# Redesigning a two-helix contact, round by round

The target is oxidized purine nucleoside triphosphate hydrolase from Endogonaceae, and the binder is a 63-residue minibinder.

Target sequence: MTEVRIASKKIFTLVLLHIEAQKKILLGFKKRGFGADRYNGFGGKVEAGETIEAAAYRELEEEAGITTDVLEKVGLLWFTFRGDTKGLEVHVFRAASYNGVPMESEEMKPQWFPTSEIPFSQMWADDHHWFPLFLSGKKFVGKFHFLEDQVTITGKVLDVVDELPEGFDIGIDSC

Starting binder sequence: QLLSPLQFRSALRMEYMAAREAGLVDGGDDAIDELYEFMDEFIDPNAEYTREDVMEALRRLLQ

The two are predicted to dock like this:
């Protein structure tokens, strides 16, 4: 039995731009590195001295070339991977509008999808579990454990909540 | 028989991690970075791959 003992966490942001009136969502095709060859929202690692919210705004502009006036925190996700002692704490934000024109970057190629045609088979395997909650305006907290292949999920907890917690506690949330 | 870029990444990662556990990969924590760098350079998002391609890629990584 291979137990995953999580010793530290990294904090990430994930921004999903959802234009509800037009029934569309902006995703990006990740071109390199962790999660490459998948569609995802826009985000990345929170840098030293940066707030989580500031990182969410910064990454949206860096990866998609757009800004937004308001981000709403809507989800909190915990990811663990077999063979890795670092957990990923992902803060999920919703943007309902944007300024500028989506532009390809070195990391991402933005693309609009109808909300009825979200390409889940080309996304991280957790997404199809919580995207329906996101699209219906629910707040959610989820935990997902992946195998080394970064495809197979062997542990899942997903809850709708009224208020999001501040983050995950490694000692409590990793077991 | 044909693997998409995503399936290729998954298959290669599995083989590389098995090789690492067996002691065939030099370098500790840097090994994962080397894998990502290799995959970023090797993989064409418009291509398809075979299982033989996975094993050839692994061979190059293990040299």
């Amino acid at each position: 039995m291979t137990e995953v003992r999580i010793a530290s966490k990294k904090i990430f942001t994930l921004v999903l731009l959802h234009i509800e009136a037009q029934k569309k969502i902006l995703l990006g095709f990740k071109k390199r590195g962790f999660g490459a060859d998948r569609y995802n929202g826009f985000g990345g690692k929170v840098e030293a001295g940066e707030t989580i919210e500031a990182a969410a705004y910064r990454e949206l502009e860096e990866e998609a070339g757009i800004t937004t006036d308001v981000l709403e925190k809507v989800g909190l996700l915990w990811f663990t991977f077999r063979g890795d002692t670092k957990g990923l704490e992902v803060h999920v934000f919703r943007a309902a509008s944007y300024n500028g024109v989506p532009m390809e970057s070195e990391e991402m190629k933005p693309q609009w999808f109808p909300t009825s045609e979200i390409p889940f088979s080309q996304m991280w395997a957790d997404d199809h579990h919580w995207f329906p909650l996101f699209l219906s305006g629910k707040k959610f907290v989820g935990k997902f454990h992946f195998l080394e292949d970064q495809v197979t999920i062997t542990g899942k907890v997903l809850d709708v909540v009224d208020e999001l917690p501040e983050g995950f506690d490694i000692g409590i949330d990793s077991c | 028989q044909l693997l998409s870029p995503l399936q290729f990444r998954s298959a290669l990662r599995m083989e590389y991690m098995a090789a690492r556990e067996a002691g065939l990969v030099d370098g500790g924590d840097d090994a994962i970075d080397e894998l990502y760098e290799f995959m970023d350079e090797f993989i064409d998002p418009n291509a398809e791959y075979t299982r033989e391609d996975v094993m050839e890629a692994l061979r190059r990584l293990l040299q």

Every structure and every outcome below is a computational prediction; none of it has been measured in an assay.

## Round 1: R9V

R9 sits in helix 1 of the binder. The mutation R9V replaces a long, positively charged side chain with a short, greasy one. How does the working design, here still the starting sequence, respond?

Result: the modelled interaction gets weaker, and R9 stays. The model settles on no clear placement against the target for either version, so there are no reliable contacts to explain the drop. What is certain is the chemistry of the swap: valine has no charge and cannot form a salt bridge.

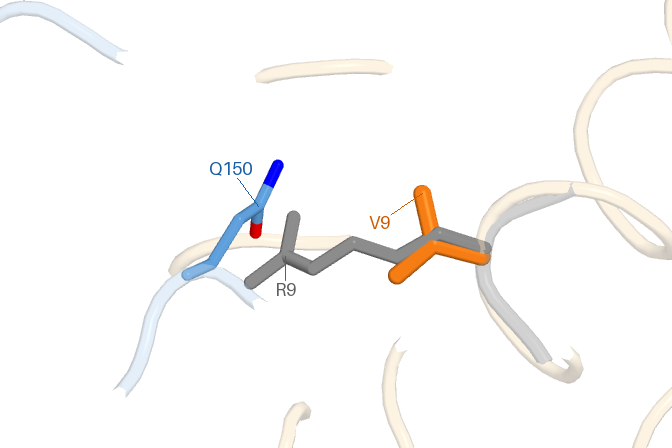
R9V with the old side chain in gray, the new one in orange and target residue Q150 in blue, the old binder being laid onto the new pose. Dashes in these pictures mark polar contacts in a single prediction; the text counts only contacts that most of the models share.

## Round 2: L6Q

L6 lies one helical turn before R9. L6Q keeps a side chain of moderate length but trades a hydrophobic one for a polar one. Does position 6 do better with polarity?

Result: the modelled interaction gets weaker, so the working design keeps L6. Again neither version has a trustworthy placement, and the contacts cannot say why. Glutamine is less suited than leucine to hydrophobic packing, but whether that matters here is not yet visible.

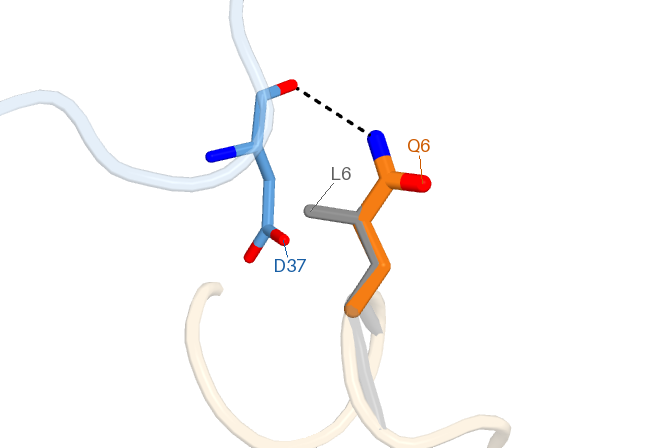
L6Q, with target residue D37 drawn and the old binder laid onto the new pose.

## Round 3: Y36H

Now to helix 2. Y36H exchanges a large aromatic ring carrying a hydroxyl for a smaller, more polar aromatic ring. Is any aromatic side chain enough at this position?

Result: the modelled interaction gets weaker, and Y36 is retained. With the binder's position still unresolved before and after, the cause remains open.

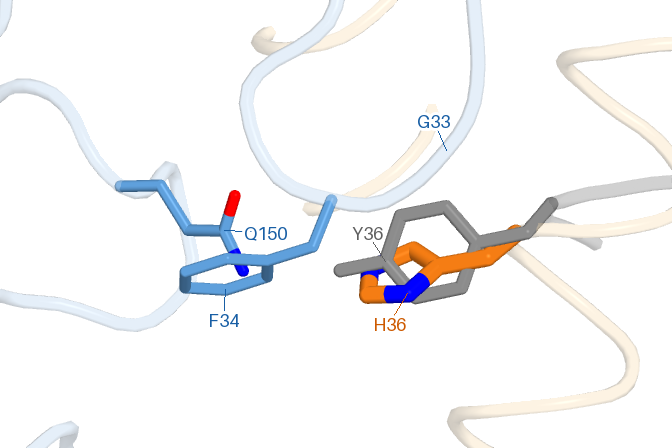
Y36H, shown with target residues G33, F34 and Q150.

## Round 4: D40N

D40 is one turn further along helix 2. D40N is a subtle mutation: the size and shape barely change, but the negative charge disappears. Does the charge count?

Result: the modelled interaction gets weaker, and D40 remains in the working design. No dependable contacts exist for either version, so the charge is a suspect rather than an established cause.

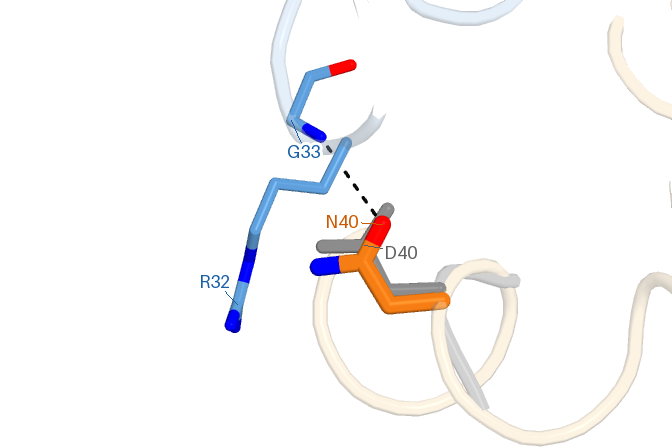
D40N, shown with target residues R32 and G33.

## Round 5: L6R and Y36V

Two mutations arrive together, one on each helix. L6R puts a positive charge where leucine was, while Y36V swaps the aromatic ring for a small hydrophobic side chain. What does the pair do?

Result: the modelled interaction gets weaker, and both mutations are dropped. The pair cannot be separated, so neither takes the blame alone. The model still offers no firm placement from which to read an explanation.

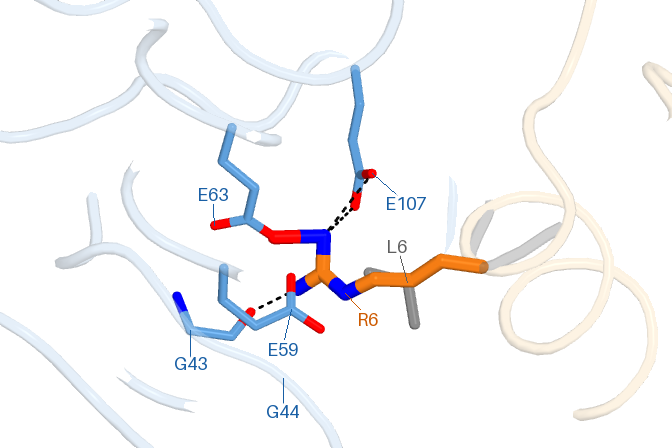
L6R, with target residues G43, G44, E59, E63 and E107 drawn and the old binder laid onto the new pose.

## Round 6: I32D

I32 is in helix 2, one turn before Y36. I32D turns a greasy side chain into a shorter, negatively charged one. Is this a place for charge?

Result: the modelled interaction gets stronger, and D32 joins the working design. The binder now has a readable placement, which the starting design lacked. The one contact seen at position 32 is awkward, though: D32 lies near the target's D84, and two negative charges repel. That contact does not explain the gain.

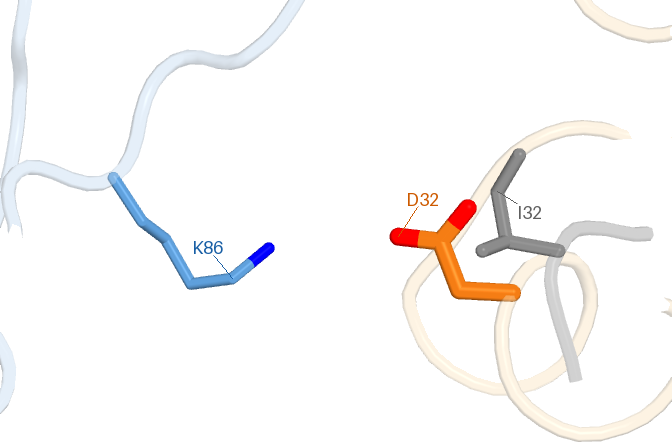
I32D, shown with target residue K86.

## Round 7: R13H

R13 faces the target from helix 1. Its side chain hydrogen-bonds to the backbone of the target's E148 and lies against Q150. R13H substitutes a shorter aromatic ring that can still hydrogen-bond. Can it do the same work?

Result: the modelled interaction gets stronger, and H13 is carried forward. Histidine keeps both of arginine's contacts and adds a hydrogen bond to Q150. Elsewhere, D32 now forms a salt bridge with the target's K86. These extra polar contacts plausibly account for the improvement, though their separate shares are unknown.

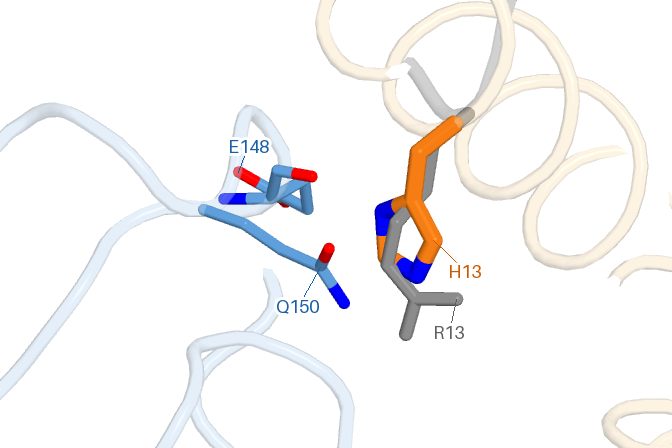
R13H, shown with target residues E148 and Q150.

## Round 8: D40N

The charge-removing mutation D40N returns, this time on a working design that contains D32 and H13. Does the changed background alter the answer?

Result: the modelled interaction gets weaker, so D40 stays. Both side chains rest against the target's R32 and hydrogen-bond to the backbone of G33, so the listed contacts at this position are the same. The likely difference is charge: aspartate can attract the positive R32, whereas asparagine is neutral. A new contact between the binder's E21 and the target's M1 does not make up for the loss.

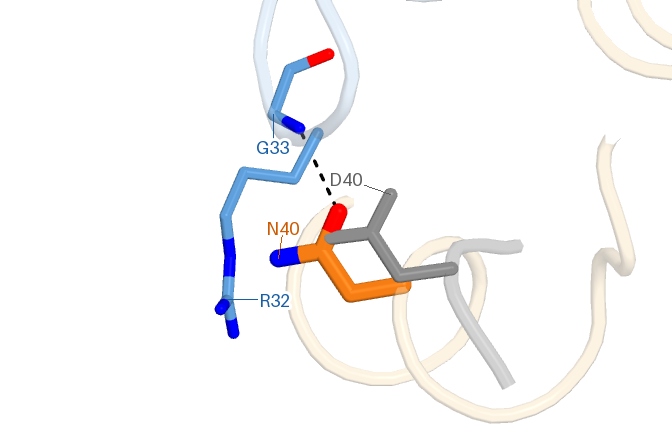
D40N in the later working design, shown with target residues R32 and G33.

## Round 9: Y36A

Y36 lies against the target's G33 and F34 and hydrogen-bonds to Q150. Y36A cuts the side chain back to a single methyl group. How much rests on it?

Result: the modelled interaction gets far weaker, and Y36 is kept. The predicted placement itself is lost, along with all of these contacts. Alanine has neither the ring nor the hydroxyl, which probably leaves too little to hold this part of helix 2 in place.

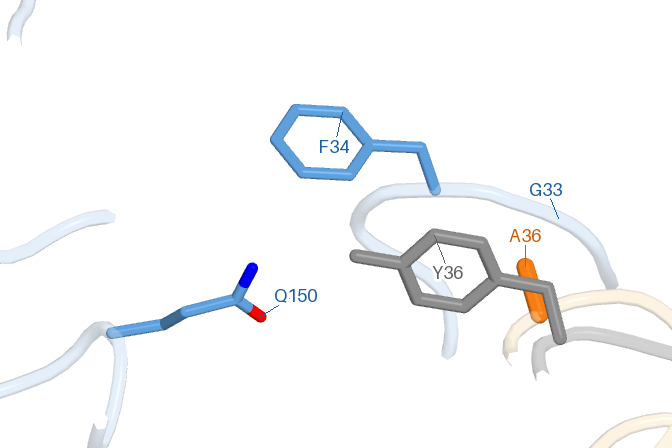
Y36A, shown with target residues G33, F34 and Q150.

## Round 10: R9L

Position 9 comes up again, with a larger hydrophobic residue than valine. In the working design, R9 lies along the target's A36 and D37 and forms a salt bridge with D37. Can R9L replace charge with greasy bulk?

Result: the modelled interaction gets far weaker, and the mutation is discarded. The confident placement vanishes. Leucine cannot pair with the negative D37, and losing that attraction is the likeliest reason.

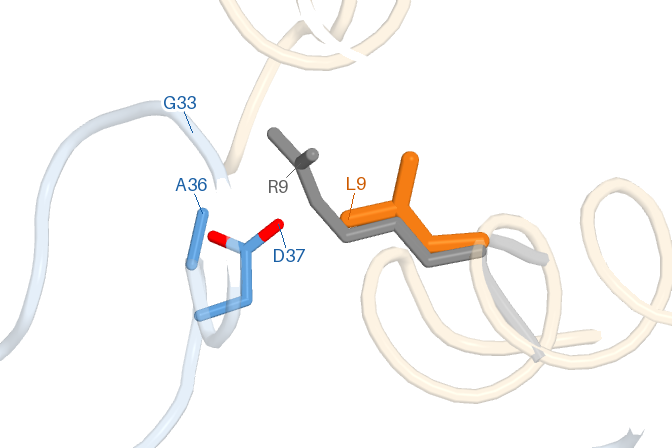
R9L laid onto the earlier design's pose, shown with target residues G33, A36 and D37.

## Round 11: M14Y and Y36W

M14, in helix 1, touches the target's D149. M14Y makes it aromatic, while Y36W gives position 36 a bigger ring without a hydroxyl. What happens when both go in?

Result: the modelled interaction gets far weaker, and neither mutation is kept. The placement is lost, taking with it the contacts of M14 and Y36. Y36A has shown that position 36 is sensitive, but this pair does not reveal whether Y36W, M14Y or both do the damage.

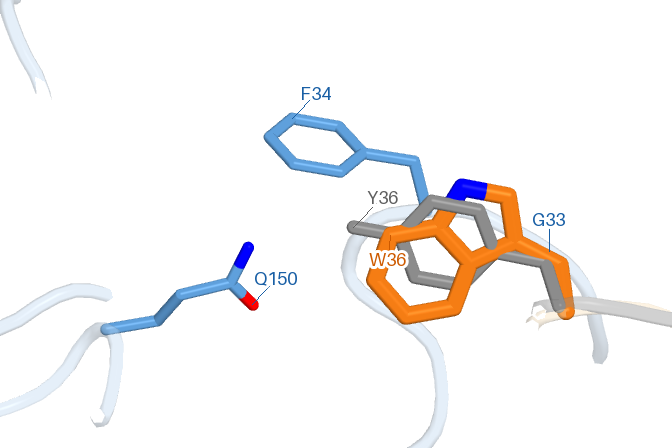
Y36W, shown with target residues G33, F34 and Q150.

## Round 12: L6Y and S10K

L6 now has a visible role, lying against the target's D37 and R38. S10, one turn later, hydrogen-bonds through its side chain to the backbone of D149. L6Y adds a bulky ring and S10K a long positive chain. Is there room for them?

Result: the modelled interaction gets far weaker, and the working design keeps L6 and S10. No clear placement survives. Both new side chains are much larger than the old ones, so crowding is a reasonable guess, but the two effects cannot be separated.

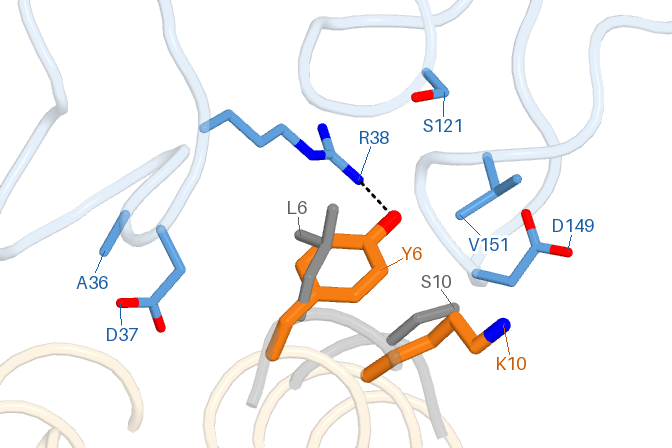
L6Y and S10K, shown with target residues A36, D37, R38, S121, D149 and V151.

## Round 13: G28S

G28 belongs to the loop between the helices and has no steady contact with the target. G28S adds a small polar side chain. Can a residue away from the interface matter?

Result: the modelled interaction gets stronger, and S28 is adopted. Serine makes no steady target contact either. Nearby, the binder's D29 gains a salt bridge with the target's K10, while R20 comes close to K86, a less welcome pairing of two positive charges. An indirect effect through the loop is possible, but the contacts do not prove it.

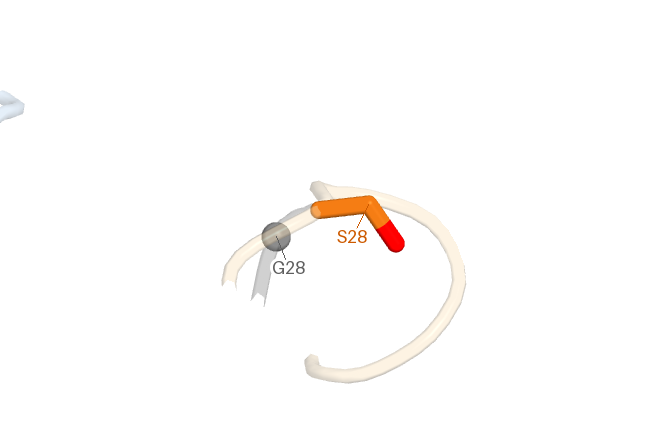
G28S, with no target residue close enough to be drawn.

## Round 14: P5T and M14V

P5, at the start of helix 1, makes only slight contact with the target's D37; M14 lies against E148 and D149. P5T introduces a hydroxyl, and M14V a shorter, branched hydrophobic side chain. How do they fare together?

Result: the modelled interaction gets stronger, and both mutations enter the working design. T5 now hydrogen-bonds to D37, while V14 keeps methionine's contacts. The new hydrogen bond is a plausible contributor, but the mutations are not tested apart.

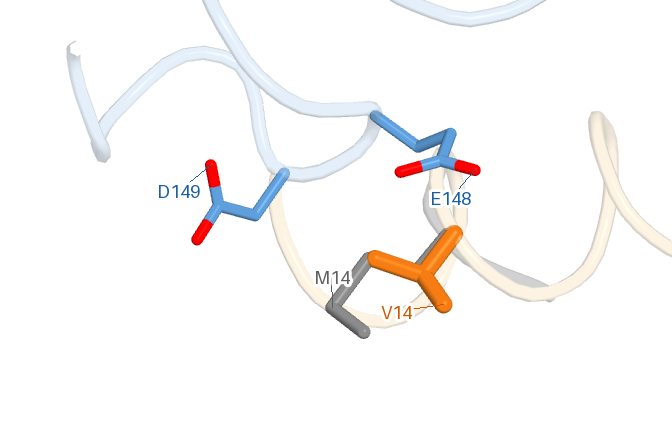
M14V, shown with target residues E148 and D149.

## Round 15: D29N

D29, near the start of helix 2, forms salt bridges with the target's K10 and K86. D29N preserves the size but removes the charge. Is a neutral look-alike sufficient?

Result: the modelled interaction gets weaker, and D29 stays. Asparagine has only a faint contact with the two lysines, as expected when the negative charge that attracts them is gone. The binder's E21 also loses its hydrogen bond to the target's T2.

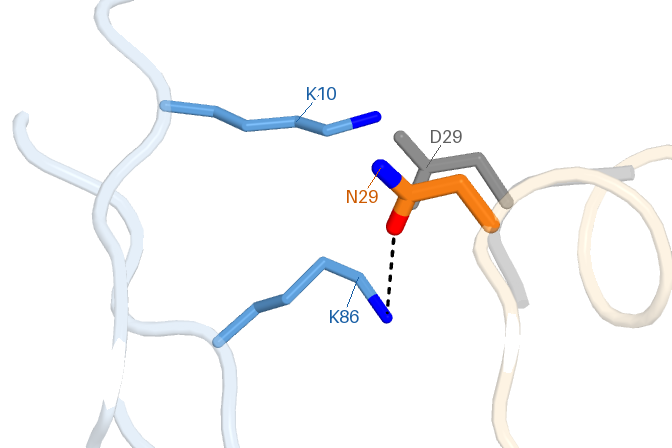
D29N, shown with target residues K10 and K86.

## Round 16: R9L

R9L is tried again, now in a working design with S28, T5 and V14. R9 still lies along A36 and D37 and pairs with D37. Does the new background tolerate the mutation?

Result: the modelled interaction gets far weaker, and R9 remains. Once more the clear placement disappears, consistent with a need for positive charge opposite D37.

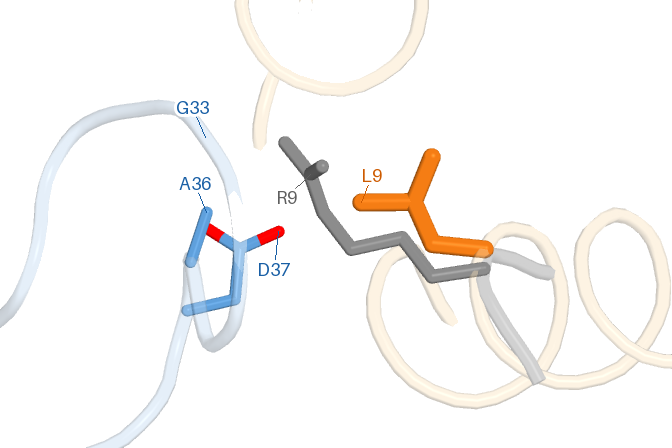
R9L in the later background, laid onto the earlier design's pose, with target residues G33, A36 and D37 drawn.

## The best design

The overall best is the working design from round 14, carrying P5T, R13H, M14V, G28S and I32D. Its modelled interaction is far stronger than that of the start, and its predicted interface is confident.

Final binder sequence: QLLSTLQFRSALHVEYMAAREAGLVDGSDDADDELYEFMDEFIDPNAEYTREDVMEALRRLLQ

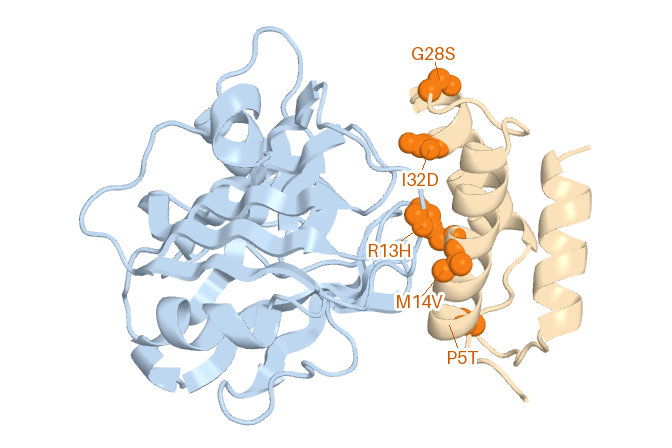
The whole final complex, with the target in pale blue, the binder in pale orange and the side chains that differ from the start as orange spheres.

## What this target wants from a binder

The predictions favor a binder that matches charge carefully. Position 9 needs a positive side chain to pair with the target's D37; valine and leucine both fail to replace arginine. Position 29 favors a negative one facing K10 and K86, and position 40 a negative one beside R32. At both, asparagine weakens the modelled interaction. D32 also helps, and in the final model it pairs with K86, although it remains uncomfortably near D84.

Position 36 favors tyrosine, whose ring meets G33 and F34 and which hydrogen-bonds to Q150. Histidine and alanine do worse alone; valine and tryptophan appear only in losing pairs. None of the four combines a ring with a hydroxyl. Position 6 favors leucine against D37 and R38: glutamine does worse alone, and arginine and tyrosine do worse in company.

Near E148 to Q150, histidine at position 13 is favored over arginine. A small hydrophobic valine at 14 is compatible with a good result, as is threonine at 5 beside D37, but their separate values are unknown. Serine at 10 reaches the backbone of D149, and its replacement by lysine is tested only alongside L6Y.

The mutations to avoid are those that strip charge from positions 9, 29 or 40, or shrink the side chain at 36. The gain from G28S is a reminder that residues without direct contact can matter too, even when the model does not show why.